Nanobody variants against an EfeO-type cupredoxin-like protein

The target was an EfeO-type cupredoxin-like domain-containing protein from Methanoculleus, possibly a single domain of it.

Target sequence: MTPEAARAAERATVAIAAENFGFSTEAITVPAGAEVTIEFDNRDDGVPHNVAVYTDSSAAEAIFVGEIVTGPTRTTYIFTAPETPGNYFFRCDVHPSMHGAFIVA

Starting nanobody, numbered sequentially along the chain: QVQLQESGGGLVQAGGSLRLSCAASGNSSVLDNAGWYRQAPGKEREFVAAINVDDRTFYADSVKGRFTISRDNAKNTVYLQMNSLKPEDTAVYYCASDDYDYWGQGTQVTVSS

Computed backbone of the complex, before any changes:
Amino acid sequence: MTPEAARAAERATVAIAAENFGFSTEAITVPAGAEVTIEFDNRDDGVPHNVAVYTDSSAAEAIFVGEIVTGPTRTTYIFTAPETPGNYFFRCDVHPSMHGAFIVA
Amino acid sequence: QVQLQESGGGLVQAGGSLRLSCAASGNSSVLDNAGWYRQAPGKEREFVAAINVDDRTFYADSVKGRFTISRDNAKNTVYLQMNSLKPEDTAVYYCASDDYDYWGQGTQVTVSS
């Protein structure tokens, strides 16, 4: 068995909801390089939302772009967090005023 | 105070086109993130289209390829170009500012078969 199997133990699960055009949290914190699972609950009936993660608030460079789902819908996003610790950015792409910090520690 | 006013609705035959307008007064940034929603008699209001501050556009599956949302910042106005209209598009259409939680009074679109 190689050292690579030991590294695969880094996982993070985060629950986030969208309701009344707002996210349930202002910050998501995950370990560097972790396999991130976001349990996304779009509670806004008839309204499309997603969670997308970018390197900064300009949203020019994506780390992960979640599928847009129309509420009410629950969905799961899975992606690998950046290896470099720092403050990144998450938002709803449809409603950019819905955003927060994606913190990699 | 912010007011949103829709216009451009009316009666049109199936396959026809209409262009809806949503003009904002009071605040020049109110339409930076804007959307169109519609409500048919006896149904829940549903999402139609949105345009965000990055000028990215989003559409309900039922209207993709037929409807186009756009914005003219100089006129503080958002548009919905509706082509290839179907009877199921019949509804009152509302403009909304998703950032400011403002809604217009609505404009009726009726598509006859």
């Amino acid at each position: 068995m190689t050292p690579e199997a030991a590294r695969a133990a880094e996982r993070a699960t985060v629950a986030i909801a969208a309701e009344n055009f707002g996210f349930s949290t202002e910050a998501i914190t995950v370990p560097a390089g972790a396999e991130v699972t976001i349990e996304f609950d779009n509670r806004d009936d008839g309204v499309p939302h997603n969670v997308a993660v970018y390197t900064d608030s300009s949203a020019a460079e994506a780390i992960f772009v979640g599928e847009i789902v129309t509420g009410p819908t629950r969905t799961t996003y899975i992606f690998t967090a950046p290896e470099t610790p720092g403050n990144y950015f998450f938002r709803c792409d449809v409603h950019p005023s819905m955003h927060g910090a994606f913190i990699v520690a | 105070q912010v007011q949103l006013q829709e216009s451009g609705g009316g009666l049109v035959q199936a396959g026809g086109s209409l262009r809806l307008s949503c003009a904002a007064s009071g605040n020049s940034s109110v339409l930076d993130n804007a959307g169109w929603y519609r409500q048919a008699p006896g149904k829940e209001r549903e999402f139609v289209a949105a345009i965000n501050v990055d000028d990215r556009t989003f559409y309900a599956d039922s209207v993709k390829g037929r409807f186009t949302i756009s914005r003219d910042n100089a006129k503080n106005t958002v548009y919905l170009q509706m082509n290839s209209l179907k009877p199921e598009d019949t509804a009152v259409y509302y403009c909304a500012s998703d950032d400011y939680d403002y809604w217009g009074q609505g404009t009726q679109v009726t598509v006859s078969s």

All structures and binding effects described here were predicted by computation, and none was measured in a laboratory.

The first variant was p.Leu31Ser + p.Val53Thr + p.Asp98Gly. The binder's Leu31 in CDR1 and Val53 in CDR2 had no stable contact with the target, while Asp98 in CDR3 lay against target His95. It ranked much lower than the starting design, which remained the running best. No reliable binding pose emerged. Glycine would give up the histidine contact and loosen the loop, but the three effects could not be separated.

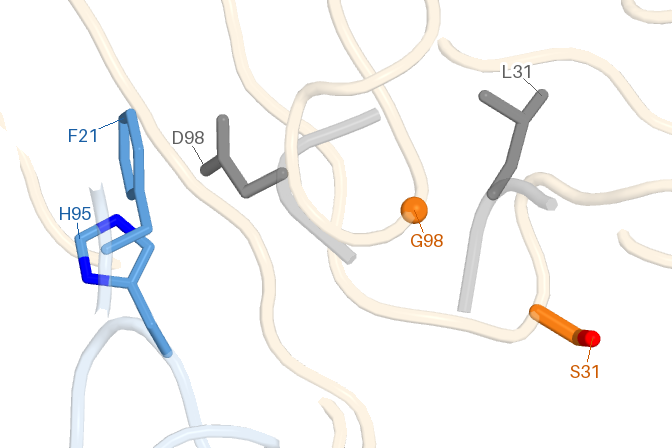
p.Asp98Gly and p.Leu31Ser overlaid on the earlier pose with target Phe21 and His95, showing old side chains in gray, new ones in orange and target residues in blue. Each close-up shows one of several predicted models, with close polar atoms joined by dashes; some don't hold up in repeat predictions, and the text doesn't count them.

The mutation p.Asp54Glu lengthened a CDR2 side chain that formed a salt bridge with target Arg91. This variant ranked lower. Glutamate kept the bridge, and a potentially repulsive approach of binder Glu44 to target Asp45 disappeared, so the contacts did not explain the drop.

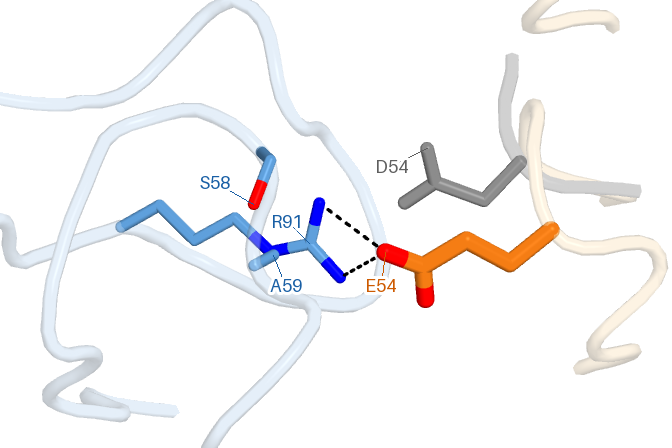
p.Asp54Glu with target Ser58, Ala59 and Arg91.

In p.Asn33Thr + p.Asp99Glu, the original CDR1 asparagine had rested on target Pro96 and the CDR3 aspartate had grazed target Ser97. The pair ranked below the running best. Thr33 only brushed the target's Val94 to Pro96, and Glu99 had no lasting contact. Binder Tyr37 reached target Pro48, but binder Asp98 left target His95 and binder Asp61 approached the like-charged target Glu67. A less favorable seating may have been the cost.

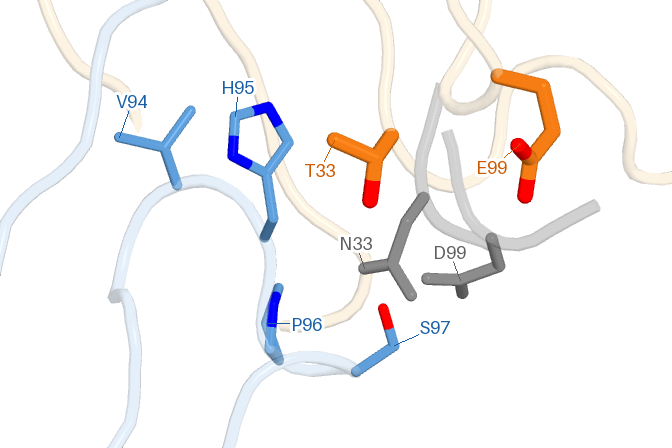
p.Asn33Thr and p.Asp99Glu with target Val94, His95, Pro96 and Ser97.

The same two residues, next to target Pro96 and Ser97, changed in p.Asn33Phe + p.Asp99Asn. The ranking fell sharply. The complex could not be modelled with confidence, perhaps because a phenyl ring was too bulky beside the proline, although the lost charge at binder position 99 could also have mattered.

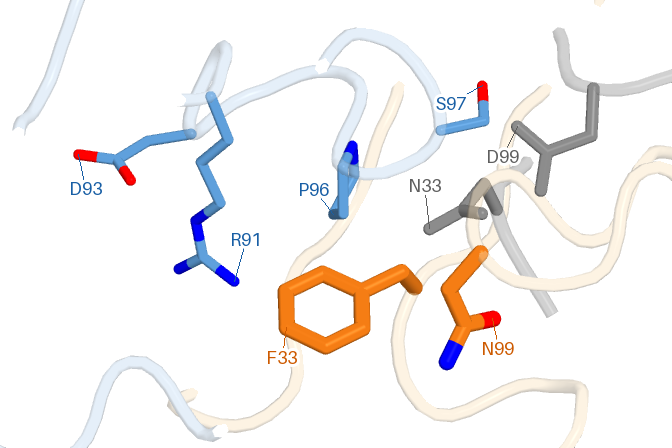
p.Asn33Phe and p.Asp99Asn with target Arg91, Asp93, Pro96 and Ser97.

With p.Asp99Leu, a hydrophobic side chain replaced the aspartate that skimmed target Ser97. It ranked lower. Leucine did pack against target Phe21, but that contact apparently did not make up for removing a polar, charged group.

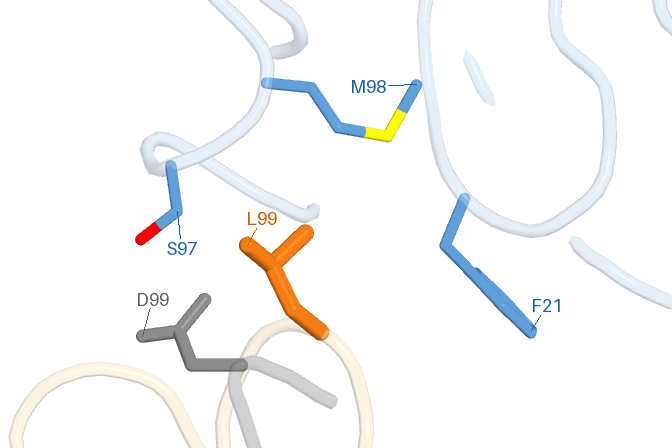
p.Asp99Leu with target Phe21, Ser97 and Met98.

Next, p.Leu31Ser alone altered a CDR1 residue that stood clear of the target. The starting design again ranked higher. Serine made no stable contact either, yet binder Tyr100 displaced Asp98 on target His95, which suggested an indirect effect on how the loops sat.

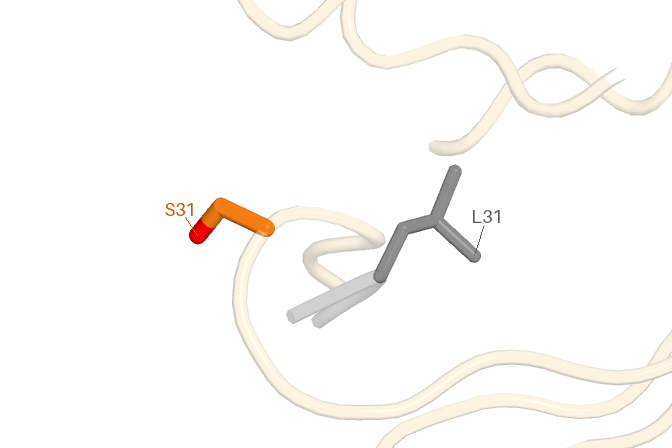
p.Leu31Ser, with the old binder overlaid on the new pose and no target residue near enough to draw.

The variant p.Phe58Trp + p.Asp99Tyr enlarged two binder side chains. Phe58 in CDR2 had packed against target Ile68, Asp93 and Val94, and Asp99 had lightly met target Ser97. It ranked far lower, with no dependable pose. Tryptophan may have overfilled a site that suited phenylalanine, though the tyrosine could equally have been responsible.

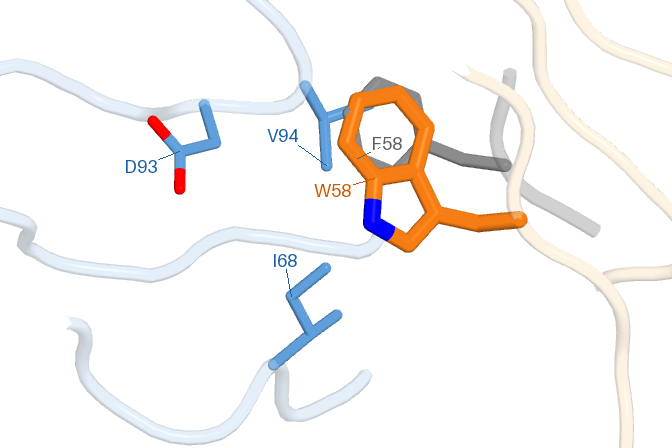
p.Phe58Trp with target Ile68, Asp93 and Val94.

The mutation p.Arg56Tyr removed a CDR2 arginine that hydrogen-bonded to target Tyr54 and paired with target Asp93, while lying near the like-charged target Arg91. The result ranked lower. Tyrosine merely grazed Arg91, so relief from repulsion probably did not repay the loss of both polar bonds in this setting.

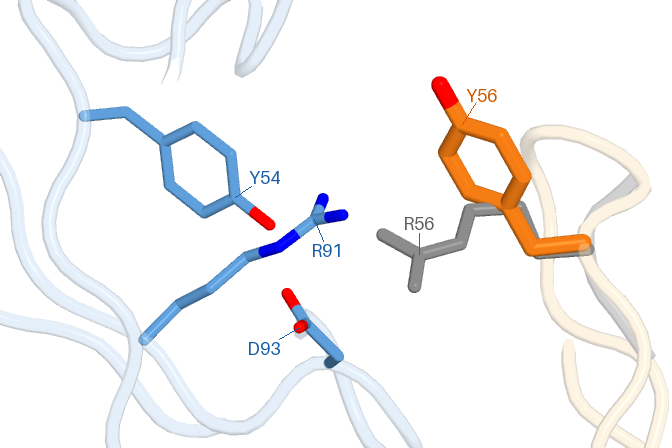
p.Arg56Tyr with target Tyr54, Arg91 and Asp93.

Three contacts were altered in p.Asn52Ile + p.Phe58Tyr + p.Asp98Arg. Asn52 in CDR2 had hydrogen-bonded to the backbone of target Asp93 and leaned on target Pro96. Binder Phe58 had covered the patch around target Val94, and binder Asp98 had met target His95. This combination ranked well below the running best and gave no trustworthy pose. Isoleucine cannot make the side-chain hydrogen bond, but the added hydroxyl and reversed charge were also suspects.

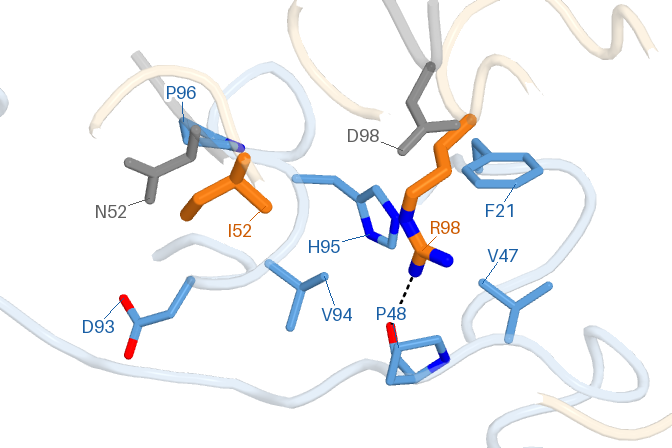
p.Asp98Arg and p.Asn52Ile with target Phe21, Val47, Pro48 and Asp93 to Pro96.

In p.Asn52Met + p.Arg56Glu + p.Asp99Asn, the binder exchanged both residues that bonded to target Asp93, along with the one beside target Ser97. A much lower ranking followed, and the pose was uncertain. Losing both bonds while placing an acid near Asp93 was a plausible cause.

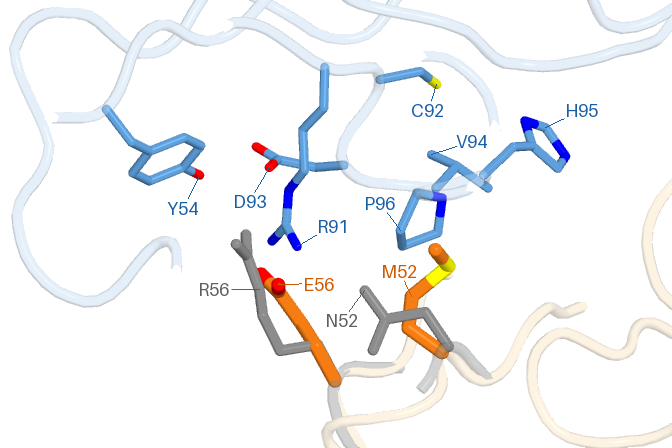
p.Asn52Met and p.Arg56Glu overlaid on the earlier pose with target Tyr54 and Arg91 to Pro96.

The variant p.Val53Thr + p.Asp54Glu + p.Asp98Trp changed a noncontacting valine, the partner of target Arg91 and the residue on target His95. It ranked far lower, without a credible pose. The glutamate alone had cost less, which pointed to the bulky tryptophan, the threonine or their combination.

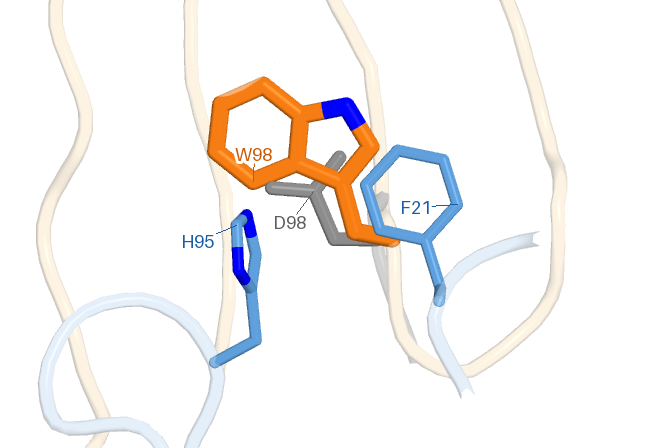
p.Asp98Trp overlaid on the earlier pose with target Phe21 and His95.

The pair p.Asp54His + p.Asp99Asn removed the acids facing target Arg91 and Ser97. Its rank dropped steeply, and no convincing complex formed. Histidine could not be expected to keep the salt bridge, though the change at binder position 99 may have shared the blame.

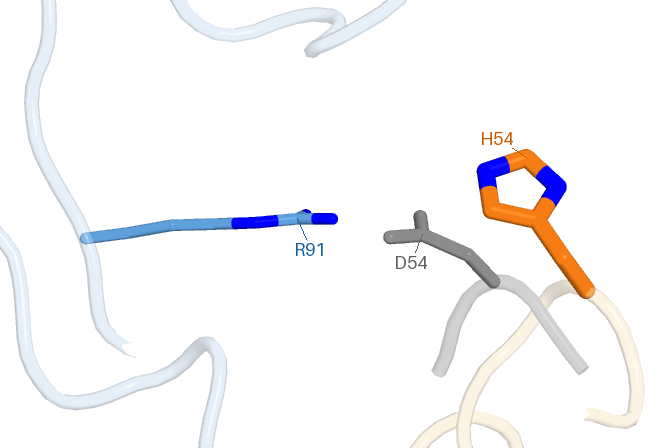
p.Asp54His with target Arg91.

On its own, p.Asn52His put a ring in place of the amide that bonded to the backbone of target Asp93 and touched Pro96. It ranked much lower and had no reliable pose. Histidine can also form hydrogen bonds, so this site probably required the size and geometry of asparagine. That fitted the isoleucine and methionine variants too.

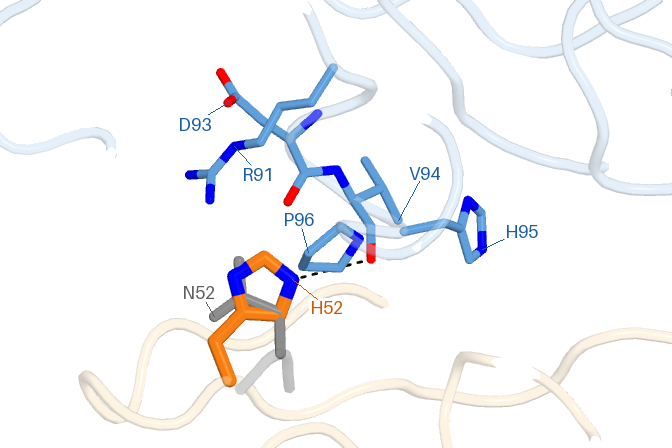
p.Asn52His with target Arg91 and Asp93 to Pro96.

In p.Asn33Thr + p.Tyr100Asn, the binder's Asn33 had lain on target Pro96, and Tyr100 in CDR3 had lacked a stable contact. The variant ranked higher and became the running best. Thr33 only grazed Pro96, but Asn100 packed against target Phe21. Binder Asp99 now reached Phe21 and His95 as Asp98 left the histidine, and binder Arg56 bonded to the backbone of target Ala59. Removing the large tyrosine may have let CDR3 settle differently, although neither mutation was tested alone.

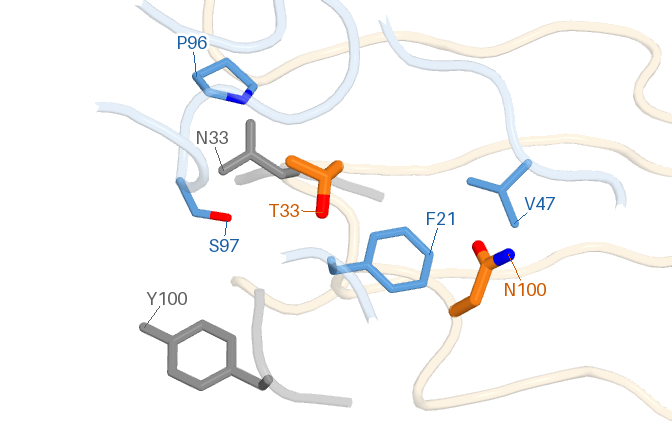
p.Asn33Thr and p.Tyr100Asn with target Phe21, Val47, Pro96 and Ser97.

Onto that design came p.Asp54Glu + p.Arg56Gly + p.Asp99Glu. Binder Asp54 had paired with target Arg91. Binder Arg56 had bonded to target Tyr54 and Ala59 and sat near Arg91, no longer bridging to Asp93. Binder Asp99 had packed on target Phe21 and His95 and hydrogen-bonded to Ser97. The trio ranked higher, and all three were carried forward. Both glutamates kept their predecessors' contacts, while Gly56 made none. Binder Asp98 returned to His95 with a hydrogen bond and also met Phe21, whereas binder Val53 and Asn100 lost contact with Pro96 and Phe21, respectively. Removing a positive charge near Arg91 may have helped, now that it had no salt bridge to offset it. Both glutamates had appeared in lower-ranked variants, so context seemed to matter.

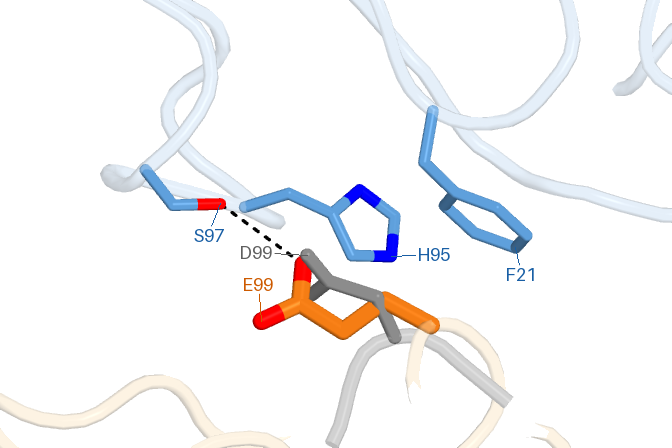
p.Asp99Glu with target Phe21, His95 and Ser97.

The mutation p.Ala34Met enlarged a CDR1 residue with no stable target contact. It ranked above the running best and took its place. Methionine did not engage the target either, but neighboring Thr33 gained a hydrogen bond to the backbone of target Val94 and packed against His95. This position usually faces the nanobody core, so fuller packing there may have positioned the threonine better.

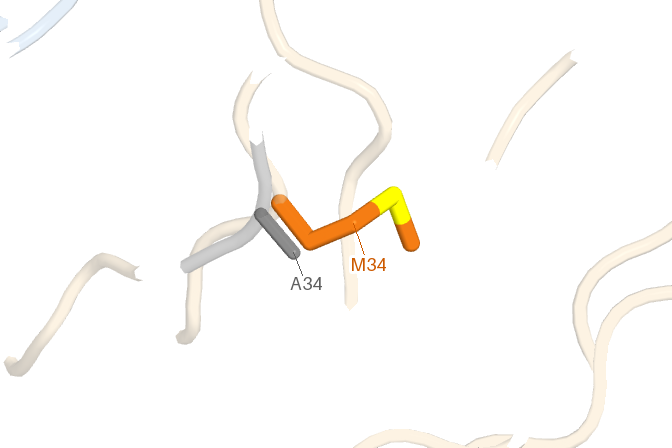
p.Ala34Met, with no target residue near enough to draw.

In p.Ala50Ile + p.Asp98Phe, the CDR2 alanine had just brushed target Val94, while the aspartate had packed on target Phe21 and His95 and hydrogen-bonded to the latter. The ranking was far lower. Ile50 packed against target Pro48 and Val94, and Phe98 lay on Pro48 instead. Binder Phe47 moved from Pro48 to target Ile68, and binder Thr33 lost its packing on His95. New contacts formed, including a hydrogen bond from binder Tyr37 to target Thr70, but the added bulk seemed to have shifted the binder away from His95.

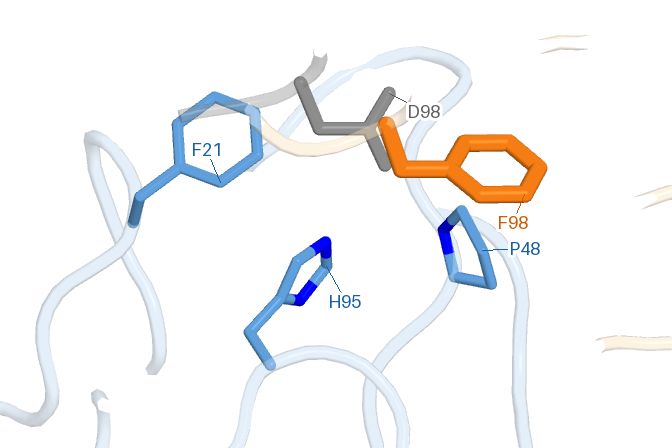
p.Asp98Phe with target Phe21, Pro48 and His95.

The variant p.Thr33Ser + p.Glu54Pro changed the threonine that engaged target Val94 and His95 and the glutamate paired with target Arg91. It ranked much lower, and no dependable pose was found. Proline would abolish the salt bridge and constrain CDR2, while serine lacks threonine's methyl group for packing. Either could have contributed.

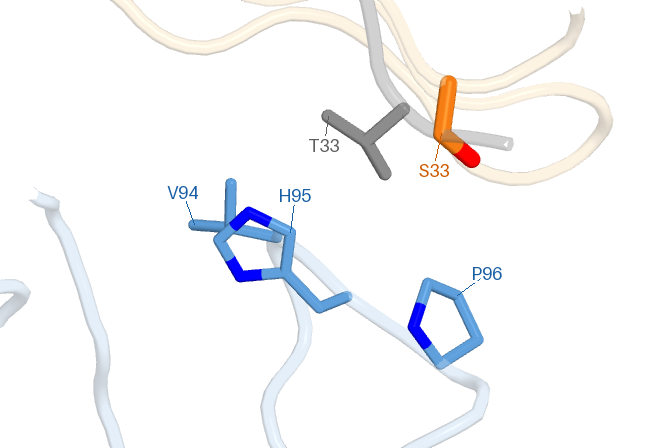
p.Thr33Ser overlaid on the earlier pose with target Val94, His95 and Pro96.

The best design overall carried p.Asn33Thr + p.Ala34Met + p.Asp54Glu + p.Arg56Gly + p.Asp99Glu + p.Tyr100Asn. It ranked far higher than the start, and its interface was predicted with confidence.

Final sequence: QVQLQESGGGLVQAGGSLRLSCAASGNSSVLDTMGWYRQAPGKEREFVAAINVEDGTFYADSVKGRFTISRDNAKNTVYLQMNSLKPEDTAVYYCASDENDYWGQGTQVTVSS

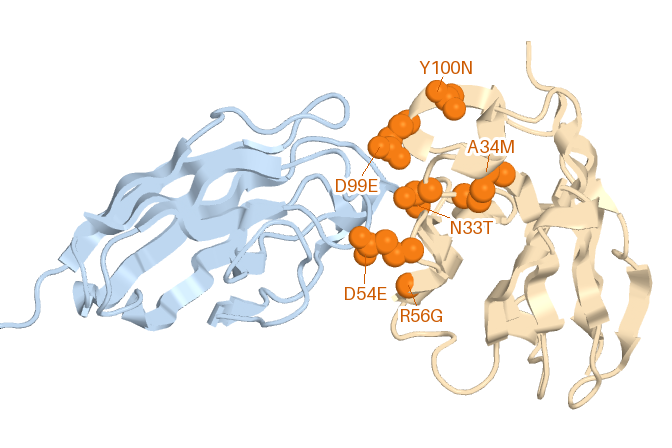
The whole final complex, with the target in pale blue, the binder in pale orange and side chains that differ from the start as orange spheres.

The predictions favored a binder that gripped the target's Asp93 to Ser97 loop with compact polar side chains. Binder Asn52 and Thr33 bonded to that loop's backbone, with Met34 apparently supporting the threonine. Acids at binder positions 98 and 99 packed against target Phe21 and His95 and bonded to His95 and Ser97, respectively. An acid at binder position 54 paired with target Arg91. Binder Phe58 covered target Ile68, Asp93 and Val94, and framework Phe47 lay on target Pro48. Glycine at binder position 56 and asparagine at 100 suited the final combination, though neither was isolated. The predictions disfavored replacing Asn52 and, with less certainty about individual mutations, removing those three acids or adding bulk at binder positions 33, 50, 58, 98 and 99. Binder Glu44 remained near the like-charged target Asp45, and no mutation there was tested.